Q: What surface of the target does this binder cover?

A: A mostly helical patch, with hydrophobic side chains flanked by acidic ones, on a sequence from the retrovirus-related Pol polyprotein of transposon TNT 1-94 in Cajanus cajan. The 72-residue minibinder lays two helices across it. Every structure and binding effect here is computed, not measured.

Q: The target sequence is: MYELFKMEENESIQTMFERFQTIVNELSFLGRTYDNFDQIDKLLRSLPRKWRPQVTVLRASKDLEKLSLEEMVGLLKVHEMELQQDEAG

The starting binder, our initial reference, is: SPEEEEEIERKKNEAIQLTRRQVSLLRREKNSDSPEEKQILLQEALDTAREKREVAQEVIREIAEEEERERQ

The predicted pose of the binder on its target:
């Protein structure tokens, strides 16, 4: 369900986004659509607590509306890679 | 306090500029045909992400400290 969508604790950004896209595609087939900003906003609200600093900064940005969904996912993937480097250390 | 709010806003603006840099780096990486250049650009995006995370953590900490002080 779109409204209850959440990233799971040990899930990668890529896997989470694929699940999200499946839901959005099914809803689009049923005639319900969400614009780019709604999807970005939903993804940001779906992230677990460890993402809170990144979410806070992104929500403060007035440029969120100008990002594509793909660009947002790319930013999240880079941050995921950075977090993995620190955890491996 | 007005000084604390101004510092928080300055740090938010810093993080926004770092985000714009990341977007630029990732766009260049996507458009590059050179595996060597792609690796350099990705590493720069990772370095920028580390700096952005540090700034974002400072923003969260300062907001929490300001809120705690205002409750007293």
């Amino acid at each position: 369900m779109y409204e209850l969508f959440k990233m799971e604790e040990n899930e990668s950004i890529q896997t989470m986004f694929e699940r999200f896209q499946t839901i959005v595609n099914e809803l689009s087939f049923l005639g319900r659509t969400y614009d780019n900003f709604d999807q970005i906003d939903k993804l940001l609200r779906s992230l677990p607590r460890k993402w809170r600093p990144q979410v806070t900064v992104l929500r403060a940005s007035k440029d969120l509306e100008k990002l594509s969904l793909e660009e947002m996912v790319g930013l999240l993937k880079v941050h995921e890679m950075e977090l993995q480097q620190d955890e491996a250390g | 306090s007005p000084e604390e709010e101004e510092e928080i806003e300055r740090k938010k603006n810093e993080a926004i500029q770092l985000t714009r840099r990341q977007v630029s780096l990732l766009r260049r990486e996507k458009n590059s045909d050179s595996p060597e250049e792609k690796q350099i650009l990705l590493q720069e995006a990772l370095d920028t992400a580390r700096e952005k995370r540090e700034v974002a953590q400072e923003v969260i900490r300062e907001i929490a400290e300001e809120e705690e002080r205002e409750r007293q």

Binder lysine 12 to asparagine, in the first helix, where the lysine has no steady target contact: good idea or bad?

A: Bad; predicted binding drops. The variant has no reliable pose, and contacts don't explain why. Asparagine may suit the helix less well.

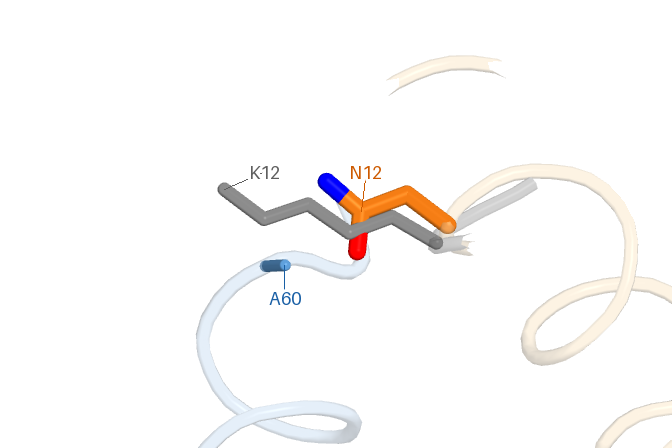
Lysine 12 to asparagine near target Ala60, overlaid on the reference pose, with the old side chain gray, the new orange and target residues blue. In every panel, a dashed line is a polar contact in that particular model; the description keeps to bonds found in a majority of the models.

Q: Isoleucine 16 rests against target Ala60 and Ser61. Should I worry about isoleucine 16 to alanine?

A: Predicted binding barely changes, though the pose is uncertain. That bulk may be dispensable, but the reference stays.

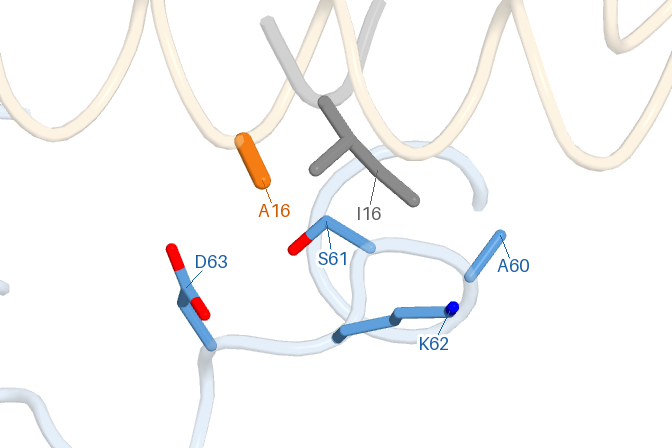
Isoleucine 16 to alanine, with target residues Ala60 through Asp63.

Q: Any benefit from arginine 27 to asparagine? The arginine forms a salt bridge with target Glu71.

A: None; it's a predicted liability, with no dependable placement. Short, neutral asparagine presumably cannot replace the charge pair.

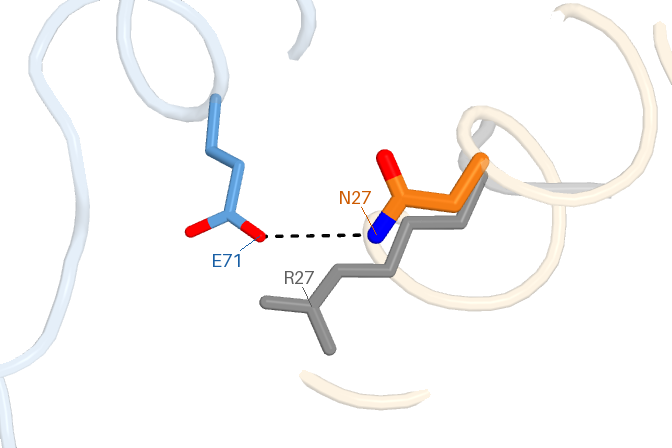
Arginine 27 to asparagine, with target Glu71.

Q: In the second helix, lysine 52 just grazes target Gln54. Is lysine 52 to alanine a good idea?

A: Yes, predicted affinity rises sharply, and this becomes the reference. Alanine makes no steady contact itself, but binder Thr19 now meets target Leu64, binder Arg20 hydrogen-bonds to target Ser61, and binder Ala49 meets target His79. Removing a long, charged chain may let the helices settle better.

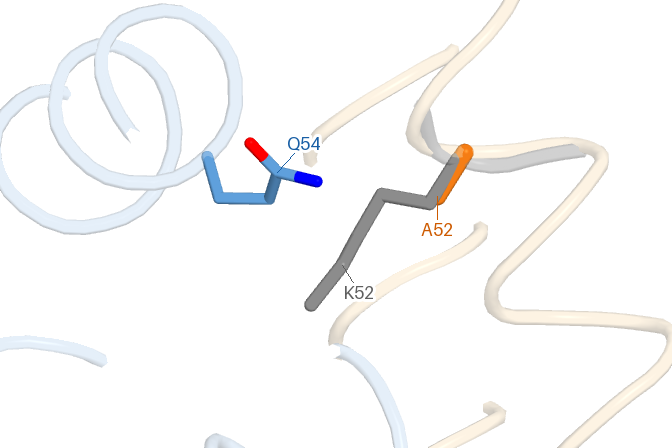
Lysine 52 to alanine, with target Gln54.

Q: Leucine 46 lies against target Val78, Met81 and Glu82. Might leucine 46 to aspartate wreck binding?

A: Yes, binding is predicted to worsen greatly, with no clear pose. Aspartate probably sacrifices hydrophobic packing while putting negative charge beside target Glu82.

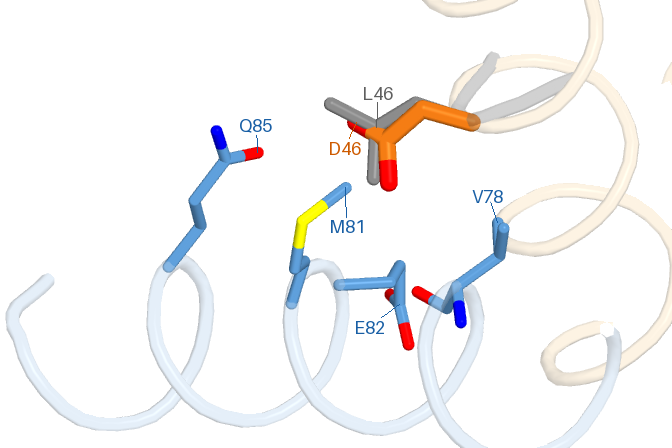
Leucine 46 to aspartate, overlaid on the reference pose, with target Val78, Met81, Glu82 and Gln85.

Q: Arginine 53 touches target Gln54 and Leu83 and forms salt bridges with Glu82 and Asp86. Anything to gain from arginine 53 to glutamate?

A: No, a heavy loss is predicted, and the placement is unreliable. Reversing the charge likely turns two attractions into repulsions.

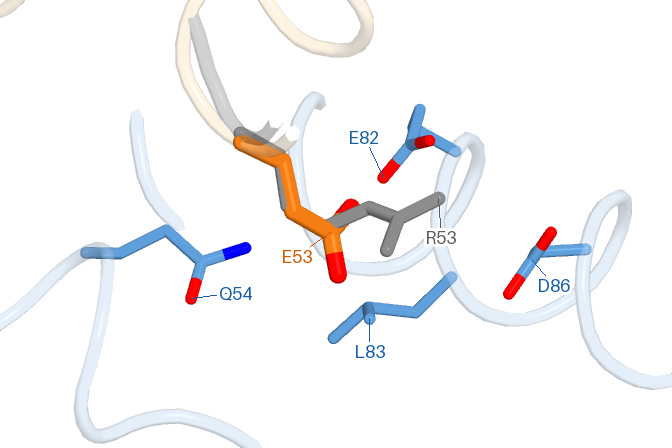
Arginine 53 to glutamate, overlaid on the reference pose, with target Gln54, Glu82, Leu83 and Asp86.

Q: Alanine 45 only brushes target Val78. Alanine 45 to serine: good or bad?

A: Bad; modelled binding falls steeply and the pose becomes doubtful. So light a contact hardly explains that, though serine is less helix-friendly and its hydroxyl may sit poorly beside valine.

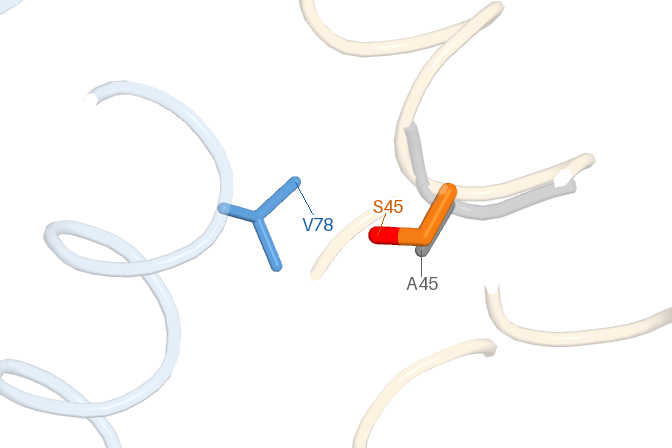
Alanine 45 to serine, with target Val78.

Q: Glutamine 22 contacts target Leu75 and hydrogen-bonds to His79. Is glutamine 22 to serine cause for concern?

A: Yes, binding is expected to be much weaker, with no settled pose. Serine is probably too short to preserve either interaction.

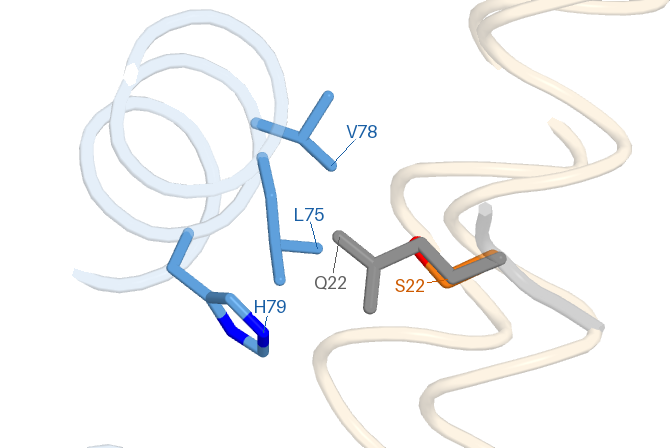
Glutamine 22 to serine, with target Leu75, Val78 and His79.

Q: Arginine 50 leans on target Glu82. Does arginine 50 to tyrosine help?

A: No, it's a major predicted liability, and the complex is uncertain. The arginine has no salt bridge here, but its charge may still complement the acidic surroundings.

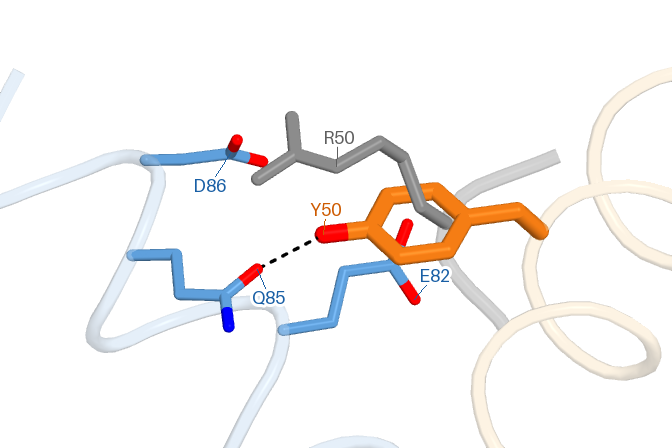
Arginine 50 to tyrosine, with target Glu82, Gln85 and Asp86.

Q: And arginine 50 to leucine, at that same contact with target Glu82: good move or bad?

A: Bad; predicted affinity plunges, again without a trustworthy pose. Aromatic and aliphatic replacements both suffer, suggesting that charge or flexible reach matters more than bulk.

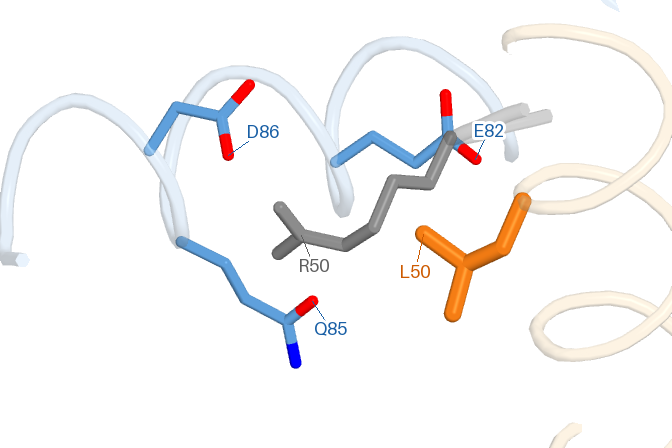
Arginine 50 to leucine, with target Glu82, Gln85 and Asp86.

Q: Should I worry about arginine 53 to glutamine, at the position pairing with target Glu82 and Asp86?

A: Yes, predicted binding is far worse, and no convincing pose emerges. Since a neutral residue suffers too, losing the salt bridges seems costly even without repulsion.

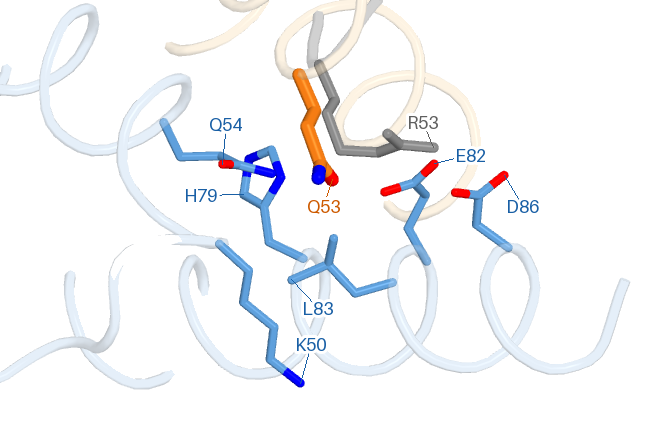
Arginine 53 to glutamine, overlaid on the reference pose, with target residues including Gln54, Glu82, Leu83 and Asp86.

Q: Arginine 20 hydrogen-bonds to target Ser61 and forms a salt bridge with Asp63. Any benefit from arginine 20 to asparagine?

A: None; the computed penalty is large, and the binder's position unclear. Asparagine may be too short to engage this target loop.

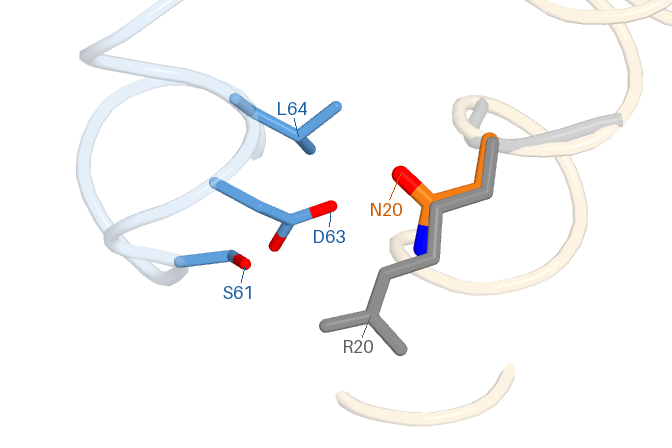
Arginine 20 to asparagine, overlaid on the reference pose, with target Ser61, Asp63 and Leu64.

Q: The reference's alanine 52 has no steady partner. Alanine 52 to histidine: good idea or bad?

A: Good; predicted affinity climbs sharply, making this the new reference. Histidine nestles against target Gln54, Leu58 and His79, so its compact, mostly neutral ring likely fills space that alanine leaves empty.

Other contacts shift too. Binder Thr19 trades target Leu64 for Leu58, and binder Ala56 gains target Val57. Binder Arg20 gives up its bond to target Ser61 and lies against Asp63, while binder Ile16 loses target Ala60.

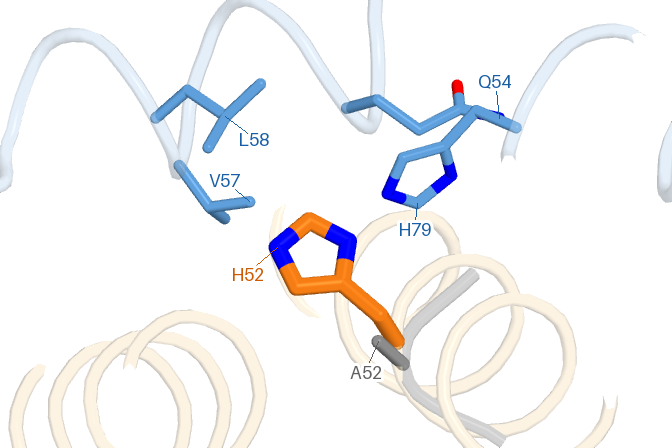
Alanine 52 to histidine, with target Gln54, Val57, Leu58 and His79.

Q: Alanine 49 sits against target His79 and Glu82. Could alanine 49 to leucine ruin binding?

A: Yes, a severe drop is predicted, with no well-defined pose. The helix probably runs too close to the target here to accommodate leucine.

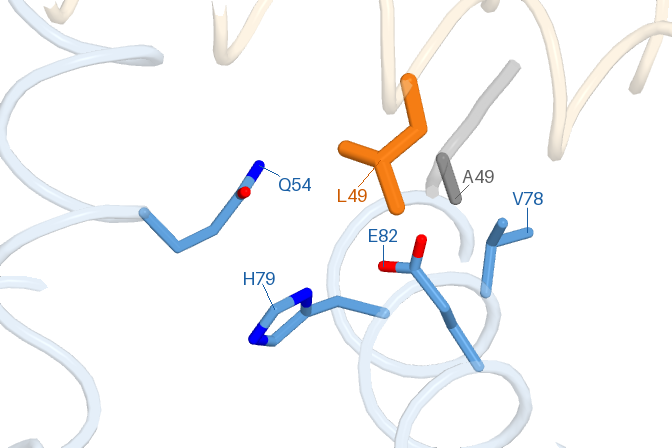
Alanine 49 to leucine, with target Gln54, Val78, His79 and Glu82.

Q: Isoleucine 60 touches target Pro53 and Thr56. Any gain from isoleucine 60 to leucine?

A: No predicted benefit, no harm, so the reference stands. Leucine keeps target Pro53 and exchanges Thr56 for the target's Arg52, while binder Arg50 gains a salt bridge with target Asp86. This edge seems to accept either hydrophobic shape.

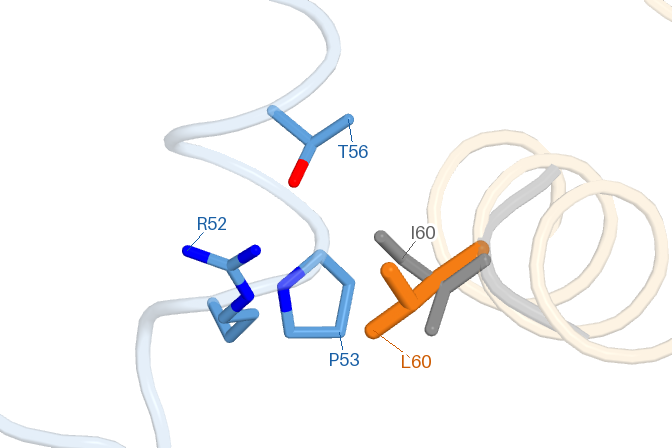
Isoleucine 60 to leucine, with target Arg52, Pro53 and Thr56.

Q: Binder histidine 52 contacts target Gln54, Leu58 and His79. Is histidine 52 to arginine a good idea or a bad one?

A: Bad; modelled binding falls a long way, and the pose is unreliable. Together with the lysine result, this suggests the site disfavors long, positive side chains.

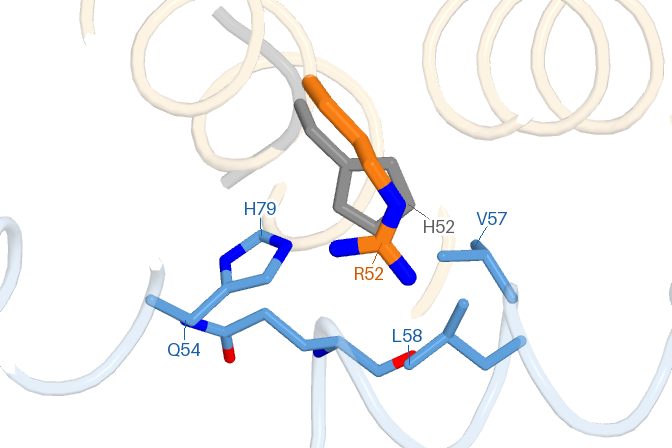
Histidine 52 to arginine, overlaid on the reference pose, with target Gln54, Val57, Leu58 and His79.

Q: Arginine 20 now lies along target Asp63, keeping its salt bridge. Is arginine 20 to histidine a worry?

A: No, it seems to leave predicted binding alone, and the reference keeps arginine. Histidine hydrogen-bonds to target Asp63, so a suitably placed donor may suffice. Asparagine may miss that geometry, though its result comes from an earlier reference.

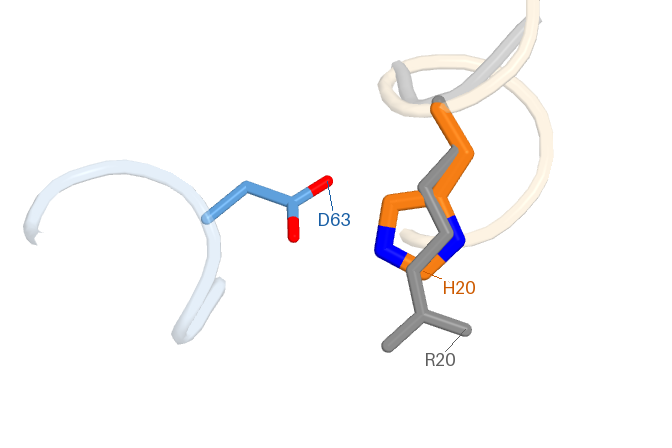
Arginine 20 to histidine, with target Asp63.

Q: Alanine 45 still barely reaches target Val78. Any benefit from alanine 45 to arginine?

A: Yes, a predicted benefit, and this step sets a new reference. Arginine lies against target Val78 and hydrogen-bonds to the backbone of Gly74. Unlike serine, it probably has the length to cover the valine and deliver a polar tip beyond it.

Meanwhile, binder Leu26 shifts from target Val78 to Glu71 and Gly74, and binder Gln22 loses its packing against target His79 but keeps the hydrogen bond.

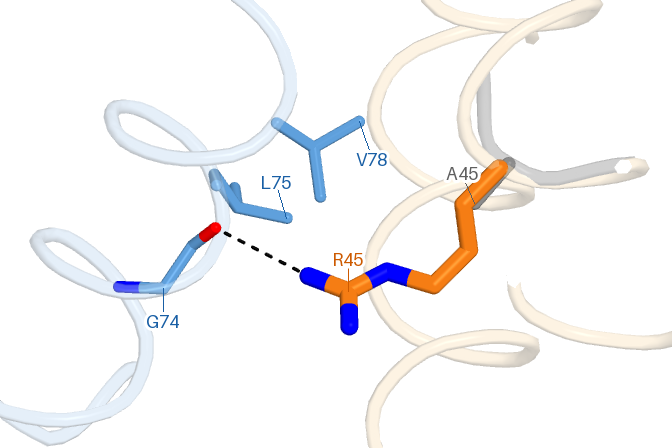
Alanine 45 to arginine, with target Gly74, Leu75 and Val78.

Q: Which design comes out best overall?

A: The one carrying lysine 52 to histidine, by way of alanine, and alanine 45 to arginine. It is predicted to bind far better than the start, with a confidently modelled interface.

Its sequence is: SPEEEEEIERKKNEAIQLTRRQVSLLRREKNSDSPEEKQILLQERLDTAREHREVAQEVIREIAEEEERERQ

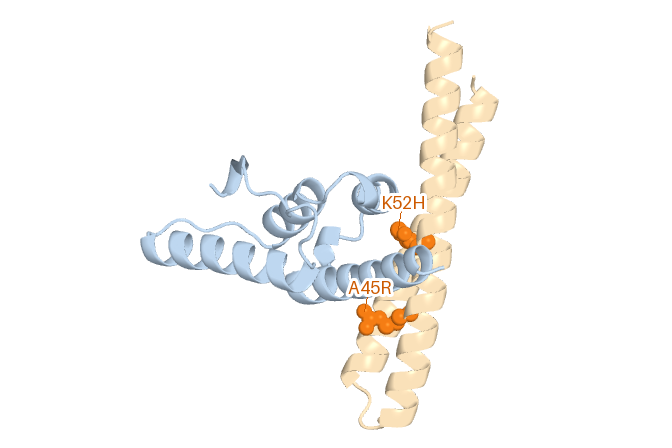
The final complex, with the target pale blue, the binder pale orange and the side chains that differ from the start as orange spheres.

Q: What does this target want from a binder?

A: The predictions favor a closely fitted center. On the binder, that means a compact histidine at 52 against target Gln54, Leu58 and His79, a small alanine at 49, hydrophobic leucine at 46 over target Val78 and Met81, and glutamine at 22 reaching target His79.

Around it, they favor binder arginines at 53 and 50 by target Glu82 and Asp86, at 27 by target Glu71, and at 45 reaching the target backbone. Binder position 20 takes arginine or histidine opposite target Asp63, position 60 takes isoleucine or leucine, and position 16 may tolerate alanine.

They argue against acids at binder positions 46 and 53, uncharged replacements at 27, 50 and 53, bulk at 49, serine at 22 or 45, and asparagine at 12 or 20. Even on a target with so many acidic residues, lysine and arginine are disfavored at binder position 52.